Tuning a minibinder against an acyl carrier protein

The target was an acyl carrier protein from Desulfoluna.

Target sequence: MTMEPVNTGDQPGKGFDGDNTIAFRKKEIQEALLEFITRNFMVERSDIKLDLSMIDEGIIDSFGLVEIVTFMESAFDMEVADDDMNRDNFGSVLKIVDYIHRQTDTDIPIRAVT

Starting binder sequence: PRDALRRILYAVRFFIYFYRPKPPNDEARIALFRDLLSAVERLREEFPDNPRVQAAYDELIEFYEERLGAAPAAQ

Backbone model:
């Protein structure tokens, strides 16, 4: 007669791995960026295609991207280098989110921008 | 002021990187180019020894020559 612990079930601590933390941080950055864009340029979130260029879509012009840089530097306590102002980094909302994440420490809270 | 300087220099950088690969032939793009060139020319007067202002001017002139100066010459 064998007593087996069948399905002890849960393992402590599951569900909090590094990938979830990175995704949560990028989502925070994305939400802050979208809130600024919708309020500052008076557009709806549904008008913003996250993987397309806002300049190519006609939502903003080059001065609009400058306003986004100004917001990013203040909100995320970062500096945008002149050579980083290219399509690989600024060619879509998703690319800008990735750039901010690369340039900032994930342990530093996002500054309130109100 | 310095905020206007930075704003205009960054706008030139984004203009060059985002508009260079697109066809040069719409009026909004030409109007934006003229506005940027005028703004940089005023910055050259206000900041005559600033190398970033000179670089922005040079980039705009190069863009013009690559995209607009290659059009057939009007005789």
């Amino acid at each position: 007669m064998t007593m087996e612990p069948v399905n002890t079930g849960d393992q402590p601590g599951k569900g909090f791995d590094g990938d979830n933390t990175i995704a949560f941080r990028k989502k925070e950055i994305q939400e802050a960026l979208l809130e600024f864009i919708t309020r500052n340029f008076m557009v709806e979130r549904s008008d913003i295609k996250l993987d397309l260029s806002m300049i190519d879509e006609g939502i903003i012009d080059s001065f609009g991207l400058v306003e986004i840089v100004t917001f990013m530097e203040s909100a995320f306590d970062m500096e945008v280098a002149d050579d980083d102002m290219n399509r690989d980094n600024f060619g879509s909302v998703l690319k800008i989110v990735d750039y901010i994440h690369r340039q900032t420490d994930t342990d530093i809270p996002i500054r309130a921008v109100t | 002021p310095r905020d206007a300087l930075r704003r205009i220099l960054y706008a030139v950088r984004f203009f060059i990187y985002f508009y260079r690969p697109k066809p040069p032939n719409d009026e909004a793009r030409i109007a934006l180019f003229r506005d940027l060139l005028s703004a940089v020319e005023r910055l050259r007067e206000e900041f005559p020894d600033n190398p970033r202002v000179q670089a922005a001017y040079d980039e705009l002139i190069e863009f013009y020559e690559e995209r607009l100066g290659a059009a057939p010459a009007a005789q």

Every structure and binding outcome described here was predicted by computation, and none was measured in an experiment.

The first step was A11F, in the binder's first helix, and modeling suggested that the binder lost affinity for the target. A11 had rested against the target's F63 and made a backbone hydrogen bond to its S62. With phenylalanine there, the binder could not be placed on the target with confidence. A backbone hydrogen bond requires a close approach, so there was probably little room for a ring. The starting sequence remained the working design.

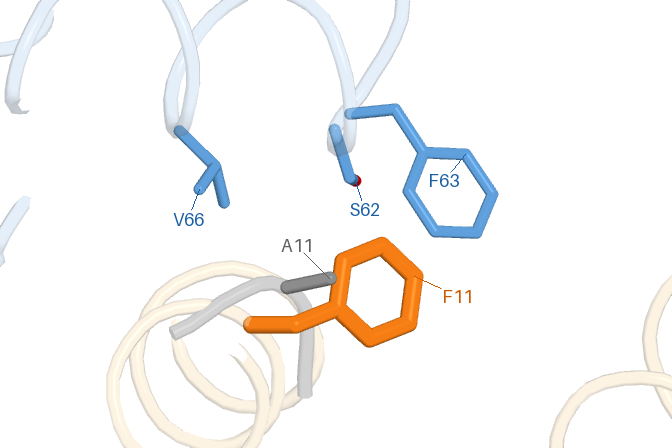
A11F beside target residues S62, F63 and V66, with the old side chain in gray, the new one in orange and the target's residues in blue. Only one of the repeated predictions is pictured each time, with dashes for its possible hydrogen bonds; the text follows the consensus of the predictions, so the two can differ.

Introducing F18A, further along the same helix, lowered the binder's predicted affinity. F18 had lain against the target's I55, L65, N86, R87, F90 and G91, with a backbone hydrogen bond to R87. The variant had no reliable bound structure. Alanine's methyl group can cover little of such a broad, partly hydrophobic surface, so lost packing was the likely cause. F18 stayed.

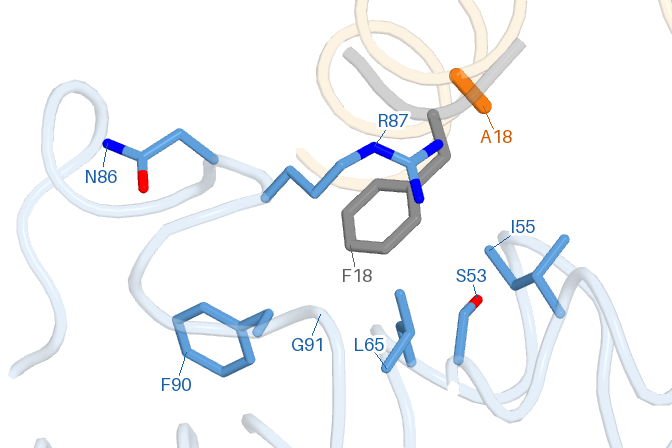
F18A among target residues I55, L65, N86, R87, F90 and G91.

Relative to the working design, F14V was predicted to make a poorer binder. F14 sat one helical turn from F18, with its ring against the target's S62, L65, V66, V69, M85 and F90. How the valine variant would dock was uncertain. Valine is also hydrophobic, but it is shorter and less comfortable in a helix, and it probably could not fill this mostly nonpolar site. The substitution was dropped.

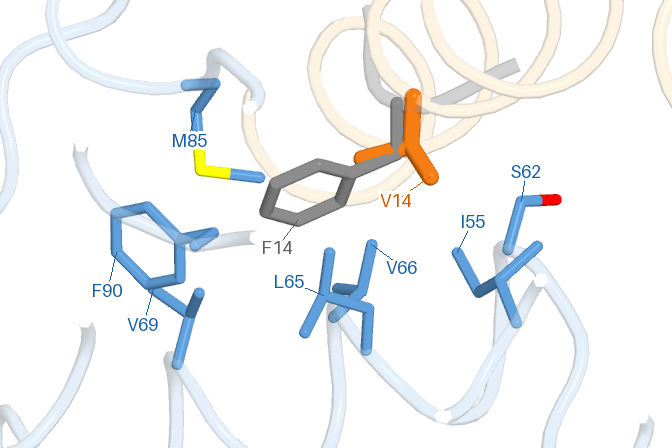
F14V with target residues S62, L65, V66, V69, M85 and F90.

The next step paired Y17F in the first helix with L37W in the second, and the computed verdict was stabilizing for binding. Phenylalanine at position 17 touched the target's M85 and N86, just as tyrosine had, while neither residue at position 37 kept up any contact with the target. The contacts therefore did not explain the gain, and neither substitution could be credited alone. Both entered the working design.

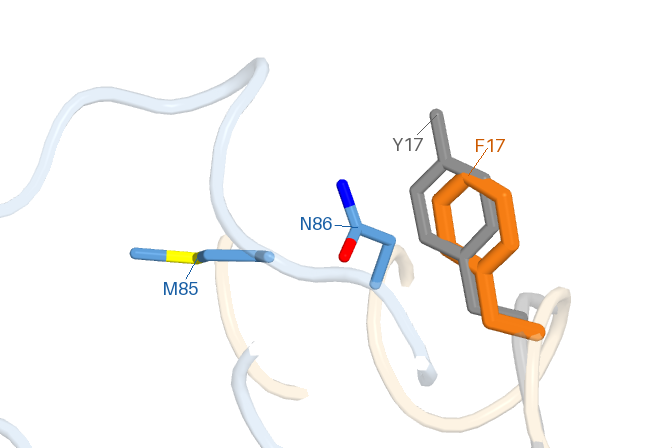
Y17F next to the target's M85 and N86.

With R13Q and F14V together, modeling suggested that the binder lost a great deal of affinity. The binder's R13 had donated a hydrogen bond to the backbone of the target's D82, while F14 had occupied its hydrophobic site. No trustworthy complex emerged for the variant. F14V had already been unfavorable alone, and the shorter, uncharged glutamine may have added to the damage, although the working design had also changed since then. Neither substitution was kept.

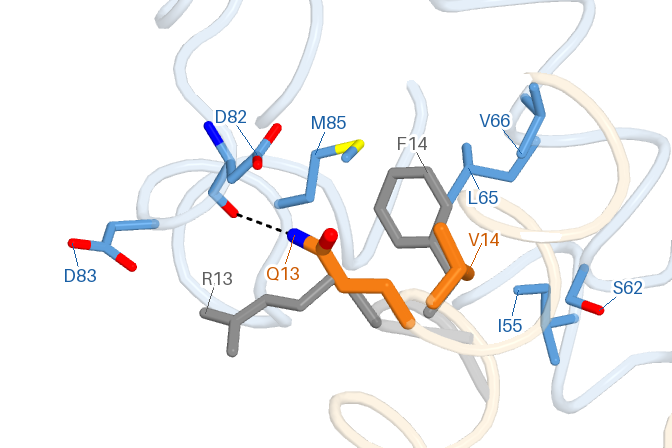
R13Q and F14V with target residues including L65, V66, D82, D83 and M85.

Introducing R7K in the first helix and R52L in the third sharply lowered the predicted affinity. Lysine at position 7 leaned on the target's V66, as arginine had. R52, however, had formed a salt bridge with the target's D82, and leucine, which has no charge to offer an aspartate, made no lasting contact. The missing salt bridge was the more obvious suspect, but a cost from R7K could not be excluded. Both arginines stayed.

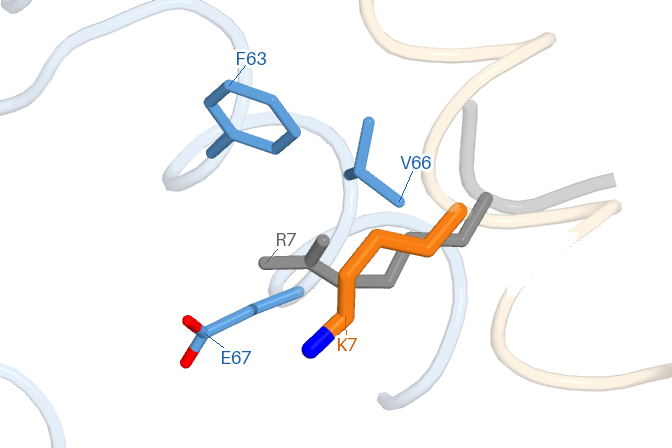
R7K near the target's F63, V66 and E67.

Compared with the working design, a variant carrying R2Y and F14L was a far poorer binder in the prediction. R2, near the start of the first helix, had no consistent contact with the target, whereas F14 lay at the heart of the interface. The variant's position on the target was unresolved. Leucine suits a helix well, so if position 14 was responsible, the loss of the large, flat ring probably mattered. R2Y was not tested separately, and the pair was discarded.

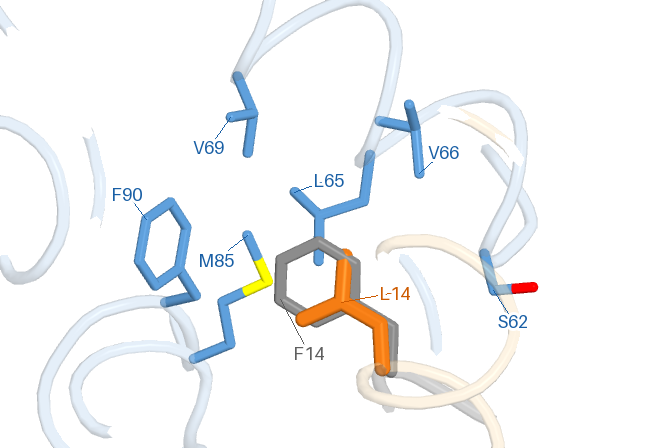
F14L surrounded by target residues S62, L65, V66, V69, M85 and F90.

For A11I, the predicted verdict was strongly destabilizing. Alanine had fitted closely against the target's S62 and F63, and with isoleucine the model could not settle on a binding arrangement. Both an aromatic and a branched side chain had now fared worse here, which suggested that small size mattered more than extra hydrophobic surface. A11 was retained.

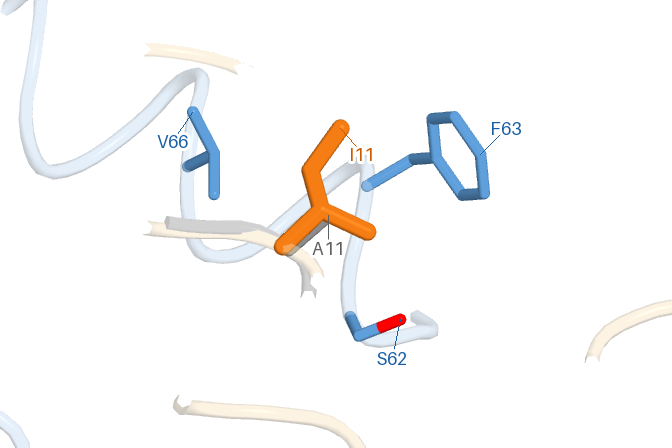
A11I beside the target's S62, F63 and V66.

Modeling suggested that, upon F17A, the binder gained affinity for the target. The phenylalanine had lain against the target's M85 and N86, whereas alanine only grazed those residues and R87. Meanwhile the binder's R13, a turn away, picked up a contact with the target's M85. Removing the ring may have let its neighbors settle more favorably, and alanine's preference for helices may also have helped. A17 was carried forward alongside W37.

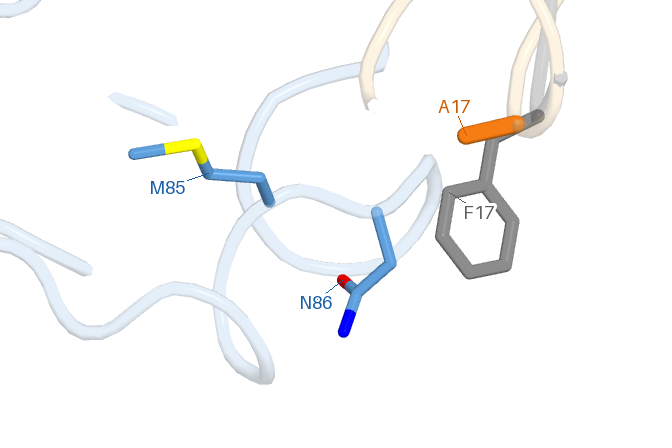
F17A next to target residues M85 and N86.

Putting F18R into the binder greatly lowered its expected affinity. F18 had still been spanning the target surface around I55, L65 and F90, and the arginine variant gave no dependable pose from which to read new contacts. Arginine is long, but its charge is costly to bury. Together with F18A, this suggested that the site needed both bulk and nonpolar character. The working design kept its phenylalanine.

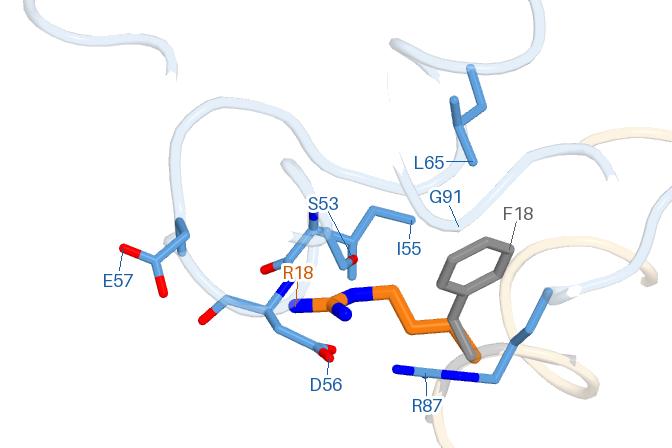
F18R, with the variant overlaid on the earlier design's pose, near target residues I55, D56, L65, R87 and G91.

Relative to the working design, R7N with F14I made a poorer predicted binder. R7 had touched the target's F63 and V66 in this design, while the shorter asparagine reached only V66. Isoleucine at position 14 held on to the target's S62, L65, V66 and M85 but lost V69 and F90, consistent with a smaller side chain underfilling the site. Elsewhere, the binder's Y10 gained a hydrogen bond to the backbone of the target's V80. Either substitution could have caused the decline, and neither was adopted.

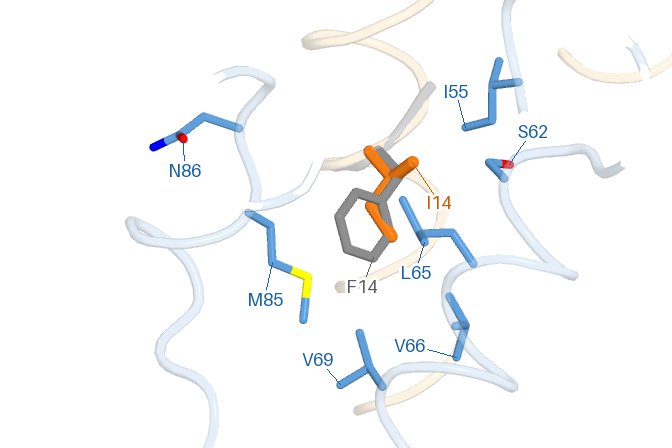
F14I with target residues including S62, L65, V66, V69 and M85.

The next substitution was Y10R, in the first helix, and it was computed to stabilize binding. Tyrosine had packed against the target's V66, V69 and M85. Arginine kept V66 and M85, and added a salt bridge to the target's E73 and a hydrogen bond to the backbone of its V80. Its hydrocarbon stem apparently did much of the ring's job while its charged tip found polar partners. The binder's F18 lost its backbone hydrogen bond to the target's R87, but any cost seemed to be outweighed. R10 joined the working design.

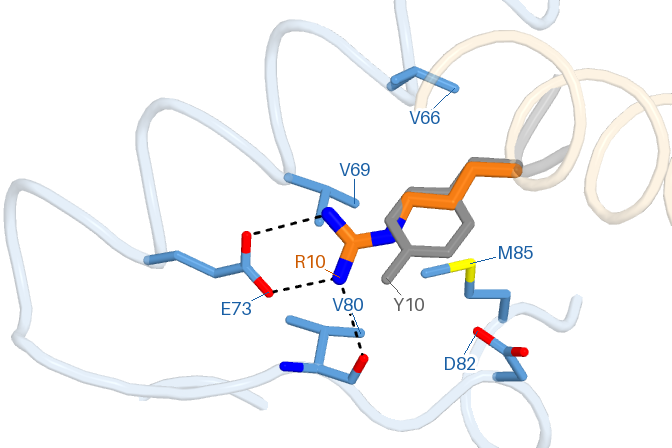
Y10R among the target's V66, V69, E73, V80, D82 and M85.

With R29I in the second helix and R52K in the third, modeling suggested that the binder retained about the same affinity. Position 29 had no persistent target contact before or after. Lysine at position 52 preserved the salt bridge to the target's D82, and the backbone hydrogen bond between binder F18 and target R87 returned. Set beside the step containing R52L, this hinted that a positive charge was what counted at position 52. With no clear gain, the working design was left unchanged.

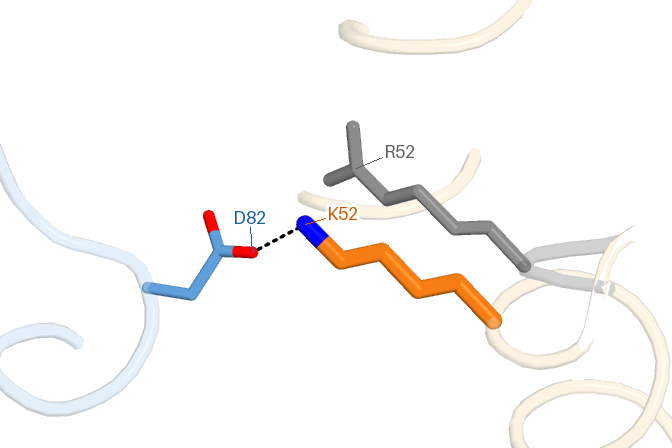
R52K beside the target's D82.

Introducing I8Y and R13I into the first helix lowered the modeled affinity. I8 had made no regular contact with the target, and tyrosine reached its F63. Isoleucine at position 13 still touched the target's D82 and M85, but could form neither arginine's hydrogen bond to the D82 backbone nor its salt bridge with D83. Losing those interactions at an acidic patch was a plausible cost, though this step could not separate it from the effect of I8Y. Both were set aside.

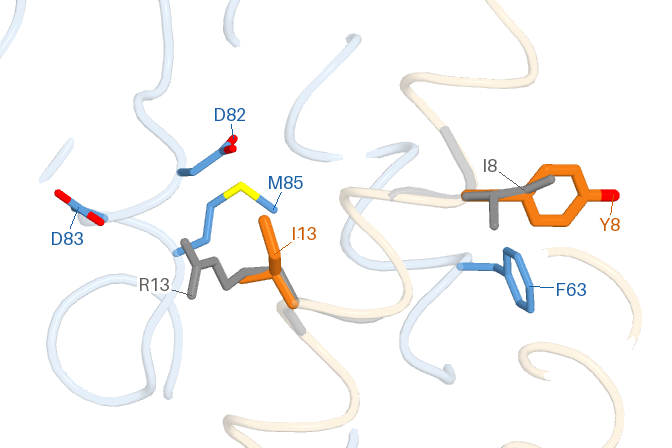
I8Y and R13I with target residues F63, D82, D83 and M85.

Against the same working design, I8Y alone was predicted to give a poorer binder. The tyrosine again added a contact with the target's F63, and the binder's F18 regained its backbone hydrogen bond to the target's R87. These contacts did not account for the loss. Tyrosine may have disturbed packing within the binder itself, but that was only a possibility. I8 stayed.

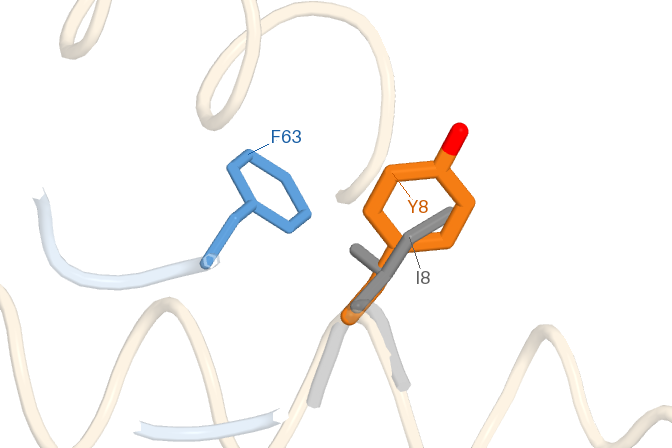
I8Y next to the target's F63.

For I8Y combined with A55K in the third helix, the computed verdict was destabilizing. Y8 met the target's F63 as before, and the hydrogen bond from binder F18 to target R87 reappeared. Neither alanine nor lysine at binder position 55 engaged the target steadily. The simplest reading was that I8Y carried its earlier penalty and A55K did not make up for it. The pair was not kept.

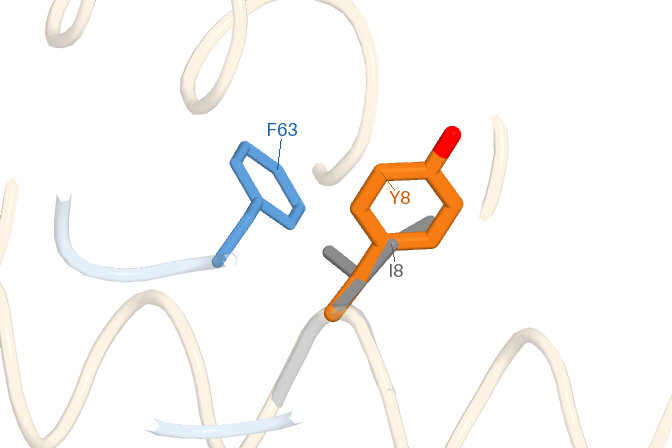
I8Y, in the variant also carrying A55K, beside target residue F63.

The best design overall was the one reached with Y10R. It differed from the start by Y10R, Y17A (by way of phenylalanine) and L37W. It was predicted to bind far better than the starting design, and its interface was modeled with confidence.

Final binder sequence: PRDALRRILRAVRFFIAFYRPKPPNDEARIALFRDLWSAVERLREEFPDNPRVQAAYDELIEFYEERLGAAPAAQ

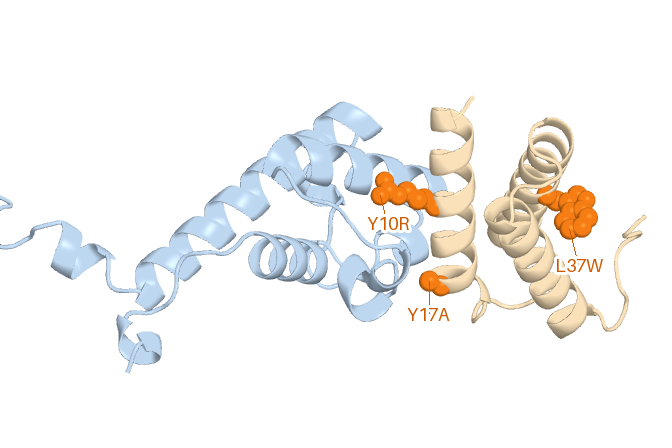
The whole final complex, with the target in pale blue, the binder in pale orange and the side chains changed by Y10R, Y17A and L37W as orange spheres.

For this target, the predictions favored a first helix with large hydrophobic rings at positions 14 and 18. F14 covered the target's L65, V66, V69, M85 and F90, and F18 covered the adjoining surface around I55 and R87. Every variant with a smaller or charged residue at either position fared worse. Small side chains were favored nearby: alanine at position 11, close against the target's S62 and F63, and alanine over a ring at position 17. The binder's R7, L32 and L36 also met the target's F63, and its Y19 met I55. Of these, only R7 was varied, and never alone. W37 was carried along without evidence of a benefit of its own.

Around that core, the predictions favored long, positively charged side chains facing the target's acidic residues: binder R10 toward E73, R13 toward D82 and D83, and arginine or apparently lysine at position 52 toward D82. Salt bridges from the binder's R6 and K22 to the target's E73 and D56, respectively, fitted the pattern but went untested. The modeled outcomes argued against bulk at position 11, tyrosine at position 8 and replacing either central phenylalanine, and, more tentatively because those substitutions came in pairs, against removing the charge at position 13 or 52.